Shaping a minibinder against an HPr domain

Our target is an HPr domain-containing protein from a Nitrospirota bacterium, and the sequence we have may be just one domain of it. The site is mostly helical: a patch of methionine, leucine, alanine and phenylalanine side chains, with lysines, an arginine and aspartates around it.

Here is the target: MDGPTGLTTLWVGRPHGFDNPLGKTDMEGEYKKCVTLINKWGLHAKTAFAFAKEAMKYESVITVEKGKKSADGKRMDDLLMLCAARGDTLEITAVGEDGEKALSSLADVVSSGFGEE

And here is our starting minibinder, 71 residues long: DDDDDDDIDVDDYKEQLERVKKIIETLEKELDDELDEGDGDDEEFIEFLREVIERLKRRLRRLIRKIEEAR

Every structure and every outcome that follows is computed, and none is measured.

The binder meets the site with two helices. The first lays Val20, Ile23 and Leu27 across the target's Met81, Leu80 and Ala45. The second brings Phe45 and Phe48 to the target's Phe49, and Arg55 and Arg59 to its aspartates. We compare each design with the best one so far, which we call the parent.

We begin with R19D/V52A, and with these replacements, predicted affinity for the target rises sharply. Arg19, on the binder's first helix, sits near the target's Lys66 and Lys69, positive against positive. Aspartate reverses that charge and forms a salt bridge with Lys69. On the second helix, Ala52 still touches the target's Met76 and Asp77, while binder Leu49 now reaches Met76 and binder Leu56 reaches Met81. Perhaps the smaller side chain lets the helix settle closer. We can't divide the credit, and both replacements go forward in the new parent.

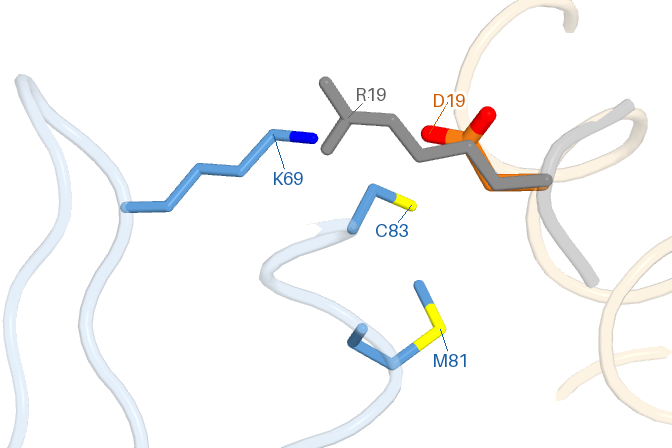
R19D beside target Lys69, Met81 and Cys83, with the old side chain gray, the new one orange and the target's residues blue. The close-ups each come from a single predicted structure, whose polar contacts are dashed; only those that persist from model to model count as bonds in the text.

Against the target, F45K/L56I makes for a worse predicted binder. The parent's Phe45 rests against target Ala45, Lys46 and Phe49, and lysine keeps only Phe49. Isoleucine at binder position 56 has the same partners as leucine, so suspicion falls on trading a broad, nonpolar ring for a flexible, charged chain. We keep the parent.

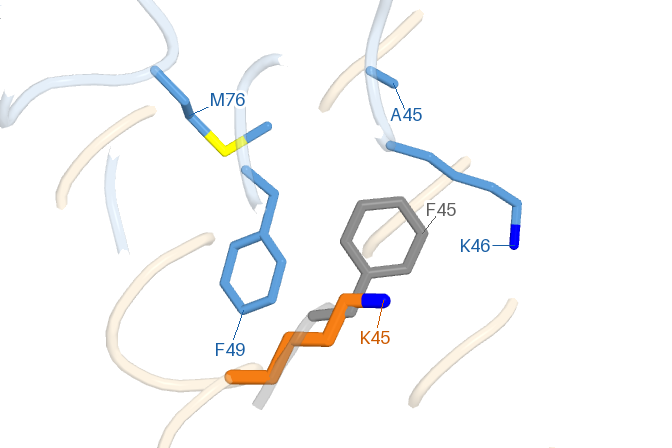
F45K with target Ala45, Lys46, Phe49 and Met76.

I23W/R59Y is roughly binding-neutral in the prediction. On the first helix, tryptophan gives up the target's Met81 but reaches His44 and hydrogen-bonds to the backbone of Leu80. On the second, tyrosine loses the arginine's salt bridge to target Asp78 and only grazes Met81. Gains and losses may cancel, and neither replacement is kept.

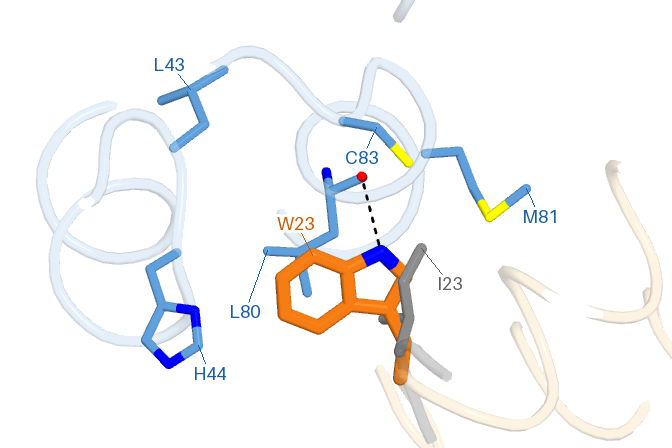
I23W among target Leu43, His44, Leu80, Met81 and Cys83.

With E44Q/R59K, affinity will probably stay put. Glutamine at binder position 44 still lies against target Phe49 and Lys53, but has no charge for a salt bridge. Lysine at 59 loses the bridge to target Asp78 and most of the contact with Met81. These charge pairs appear dispensable, as is common where water competes for them. The parent stands.

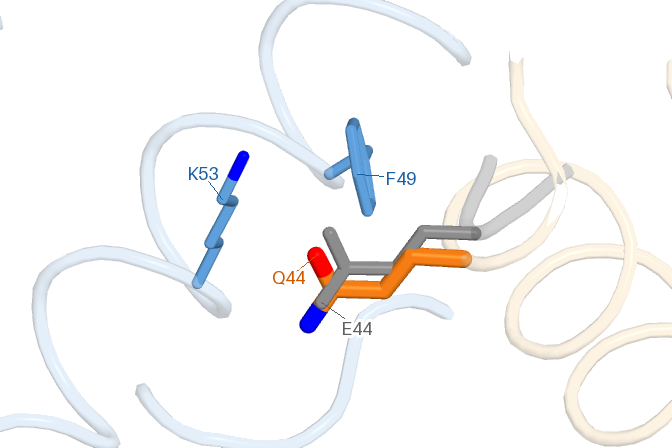
E44Q next to target Phe49 and Lys53.

V20Y/L27W/R55W makes for a far worse binder, as modelled. In the parent, Val20 touches target Met81, Leu27 touches Ala45 and Leu80, and Arg55 pairs with Asp77. Large aromatic rings at all these places could crowd the interface, but the variant can't be placed reliably on the target, so we have no new contacts to check that against. We set it aside.

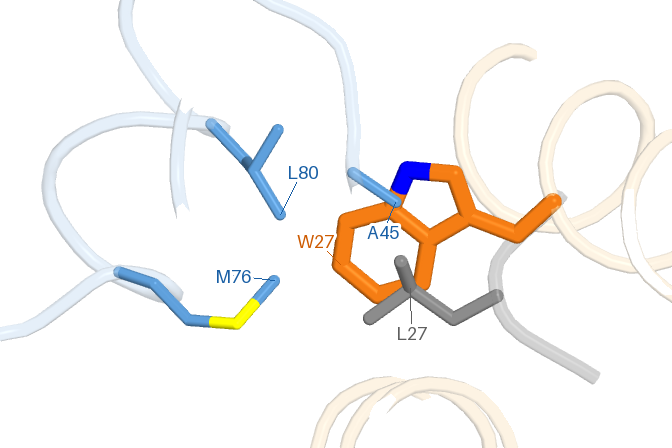
L27W with target Ala45, Met76 and Leu80.

V20K/F45H/L56E is a large loss for predicted binding. The binder's Lys20 lets go of target Met81, and its His45 holds only Phe49. Its Glu56 also leaves Met81, and puts a negative charge beside the target's Asp77 and Asp78. Lost nonpolar contact and added repulsion plausibly both hurt, though we can't say which hurts more. Nothing carries forward.

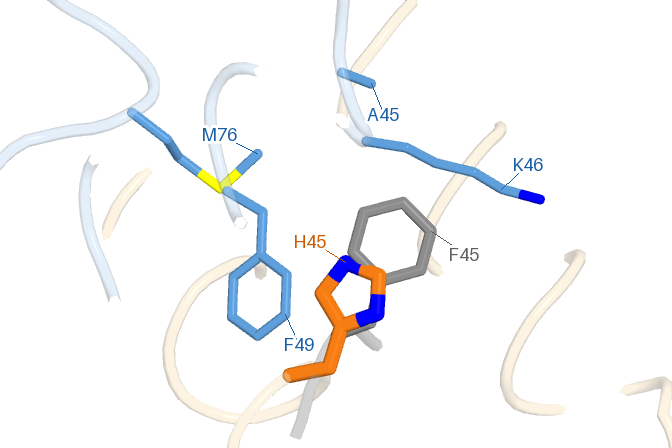
F45H with target Ala45, Lys46, Phe49 and Met76.

In the event of V20M/F45Y, expected affinity hardly moves. Methionine keeps the valine's contact with target Met81, and tyrosine stays against target Lys46 and Phe49, though it misses Ala45. Position 20 remains nonpolar and position 45 keeps a large ring, which may be why so little changes. We stay with the parent.

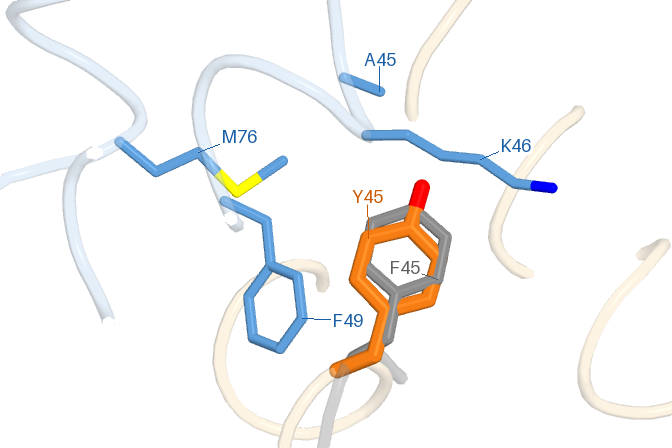
F45Y with target Ala45, Lys46, Phe49 and Met76.

E30Q/F45Q gives a binder that is predicted to be worse. On the first helix, Glu30 leans on target Ala45, whereas glutamine only brushes it and Lys46. Glutamine at binder position 45 retains just the target's Phe49, as lysine and histidine did. That recurring pattern points toward the missing phenyl ring, without isolating it. The parent is unchanged.

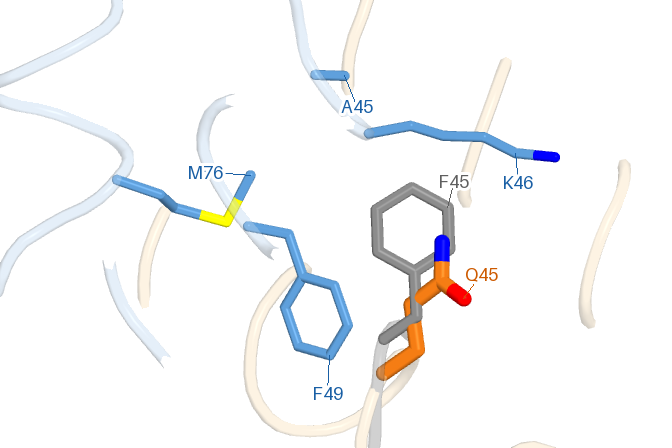
F45Q with target Ala45, Lys46, Phe49 and Met76.

E30D/L49F is a loss for computed binding. The binder's Leu49 touches target Met76, and phenylalanine there adds target Ala45 and Phe49. But the binder's own Phe45 comes off Ala45, and the shorter Asp30 scarcely reaches it. The new ring may be competing for space that its neighbor already uses well, so extra contacts need not mean a better fit. We drop both.

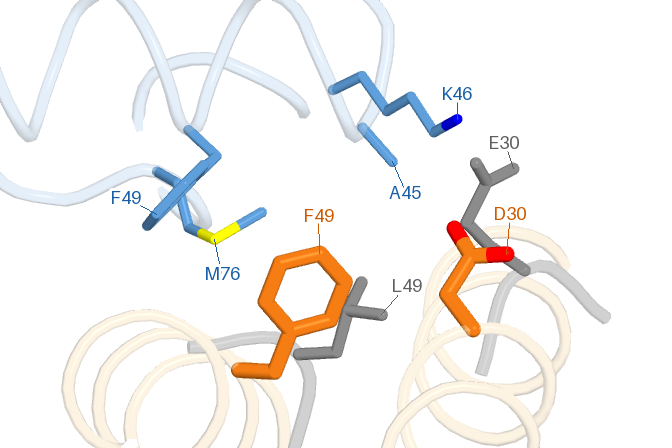
L49F and E30D near target Ala45, Lys46, Phe49 and Met76.

With E30R/E44L/L49F, affinity will probably decrease. Arg30 brings a positive charge close to target Lys46, and Leu44 can't form the salt bridge to target Lys53. Phenylalanine at binder position 49 spreads out as before, and this time the binder's Phe45 loses both Ala45 and Lys46. That fits the crowding idea, with unfavorable charge as another candidate. Again we keep the parent.

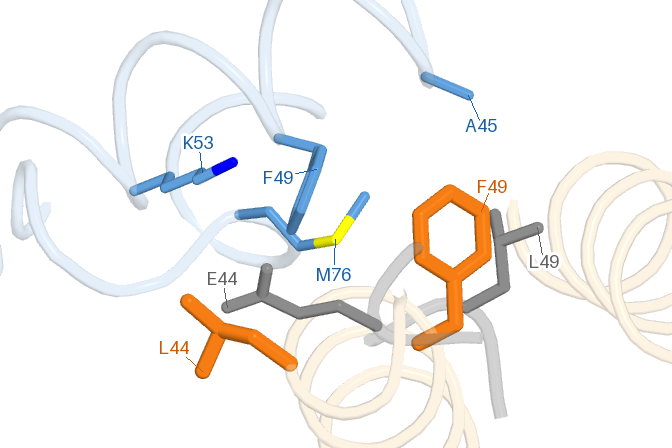
L49F and E44L near target Ala45, Phe49, Lys53 and Met76.

V20F/F45Y makes for an essentially unchanged binder in the prediction. Phe20 takes over the contact with target Met81, and Tyr45 here keeps all the parent's partners, Ala45, Lys46 and Phe49. So a ring can fit at position 20, which cautions us against blaming bulk there for the earlier V20Y/L27W/R55W result. Neither replacement is adopted.

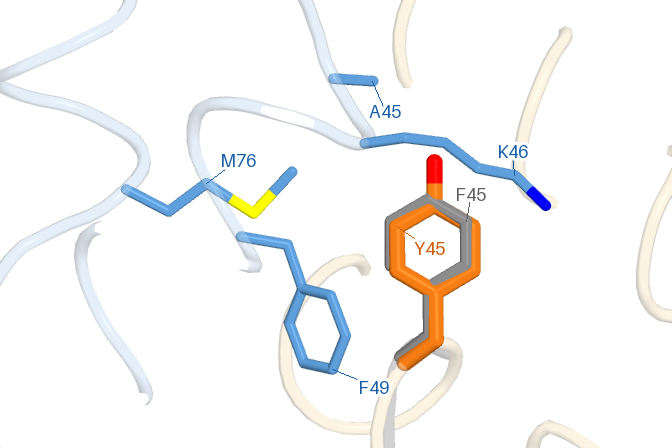
F45Y in this design, with target Ala45, Lys46, Phe49 and Met76.

D5R/L60R is a gain for predicted binding. Position 5 lies in a loop of the binder and position 60 in its second helix, and neither has a lasting contact with the target, before or after. The contacts don't explain this result. Both replacements make an acidic binder less negative, but any link to the outcome is a guess. This becomes the parent.

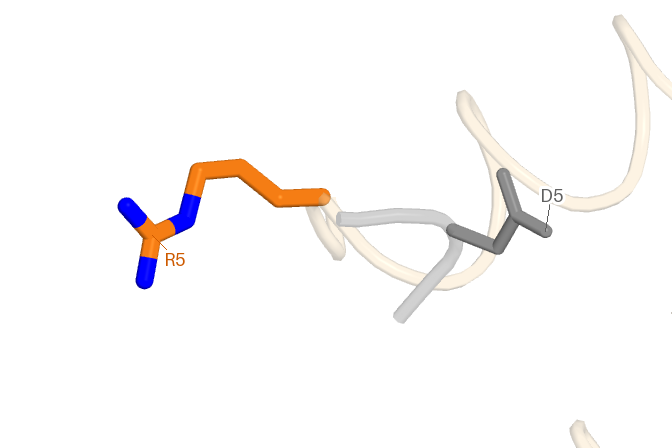
D5R, with the old binder overlaid on the new pose and no target residue close enough to draw.

In the event of F45V/A52N/R55Y, expected affinity falls steeply. All three sit on the second helix. Valine removes the ring that covers target Ala45, Lys46 and Phe49; asparagine puts a larger, polar group where alanine meets Met76 and Asp77; and tyrosine removes a positive charge beside Asp77. Any of these could matter, but the modelled complex is too uncertain to show new contacts. We discard it.

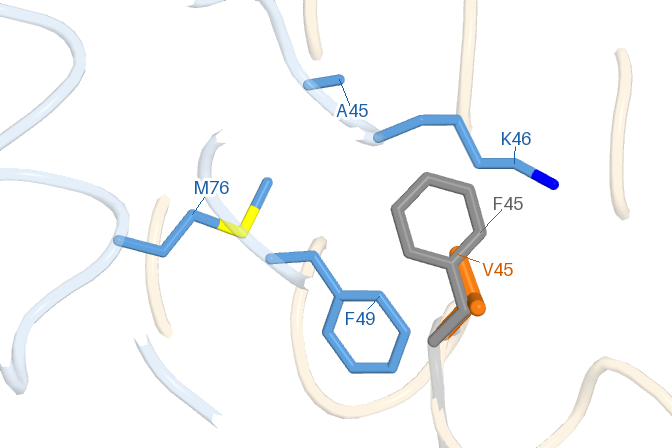
F45V overlaid on the parent's pose, with target Ala45, Lys46, Phe49 and Met76.

Against the target, V20A/T26N/D41G makes for a better predicted binder. Alanine touches target Met81 just as valine does. Binder position 26, on the first helix, and position 41, in a loop, make no consistent target contact in either form. A closer fit or a more accommodating loop is conceivable, but the contacts offer no clear cause. All three replacements pass into the new parent.

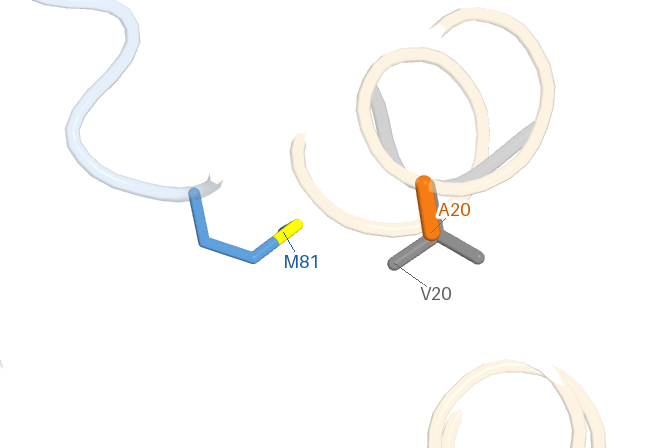
V20A beside target Met81.

G40R/E44D is computed to be about binding-neutral. The binder's loop position 40 finds no steady partner as glycine or arginine. Asp44, though shorter than glutamate, keeps the salt bridge to target Lys53 and the contact with Phe49, so the chemistry is much the same. The parent stays.

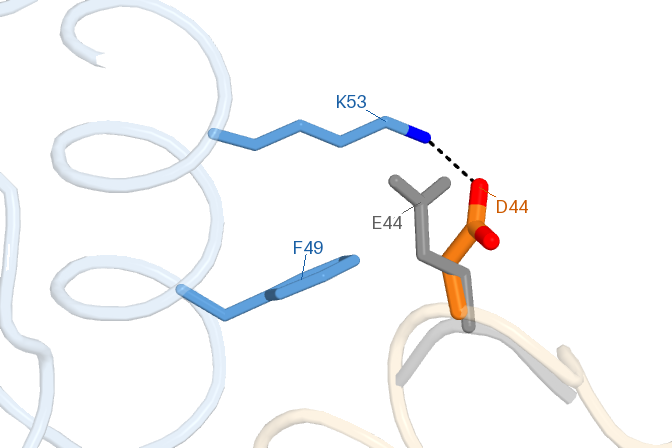
E44D next to target Phe49 and Lys53.

With L27E/F48N, affinity will probably decrease. Glu27 holds on to target Leu80 but loses Ala45, and brings a charge to a nonpolar spot. Asn48 keeps target Phe49 but loses Met56 and Met76, whose flexible, sulfur-containing chains suit an aromatic ring. A salt bridge appears between binder Glu34 and target Lys46, apparently too little to compensate. We keep neither replacement.

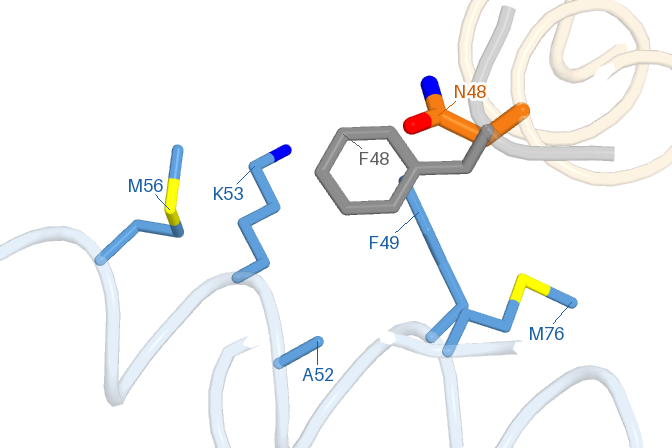
F48N among target Phe49, Ala52, Lys53, Met56 and Met76.

The best design overall therefore carries D5R/R19D/V20A/T26N/D41G/V52A/L60R, and it is predicted to bind far better than the one we started with.

Here is its sequence: DDDDRDDIDVDDYKEQLEDAKKIIENLEKELDDELDEGDGGDEEFIEFLREAIERLKRRRRRLIRKIEEAR

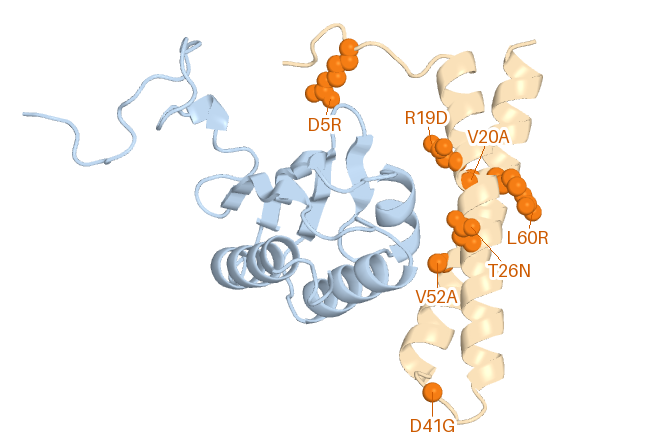
The whole final complex, with the target pale blue, the binder pale orange and the side chains that differ from the start as orange spheres.

So what does this target want? The predictions favor a nonpolar center, with a large aromatic ring at binder position 45, phenylalanine or tyrosine, against the target's Lys46 and Phe49. The best design adds Phe48 against target Phe49, Met56 and Met76, and covers Leu80 and Met81 with its own Ile23, Leu27 and Leu56. Alanine at binder position 52 and leucine at 49 are favored beside Met76. Position 20 accepts nonpolar side chains of several sizes, with alanine in the best design.

Around that center, the predictions favor an acid at binder position 19, facing target Lys69, and keeping Arg55 beside target Asp77. The salt bridges from binder positions 44 and 59 look more negotiable. The predictions disfavor small, polar or charged substitutes for the central rings, charges at positions 20, 27 and 56, a ring at 49, and added like charges facing the target's lysines or aspartates. Because the replacements always come in groups, each of these preferences remains an inference.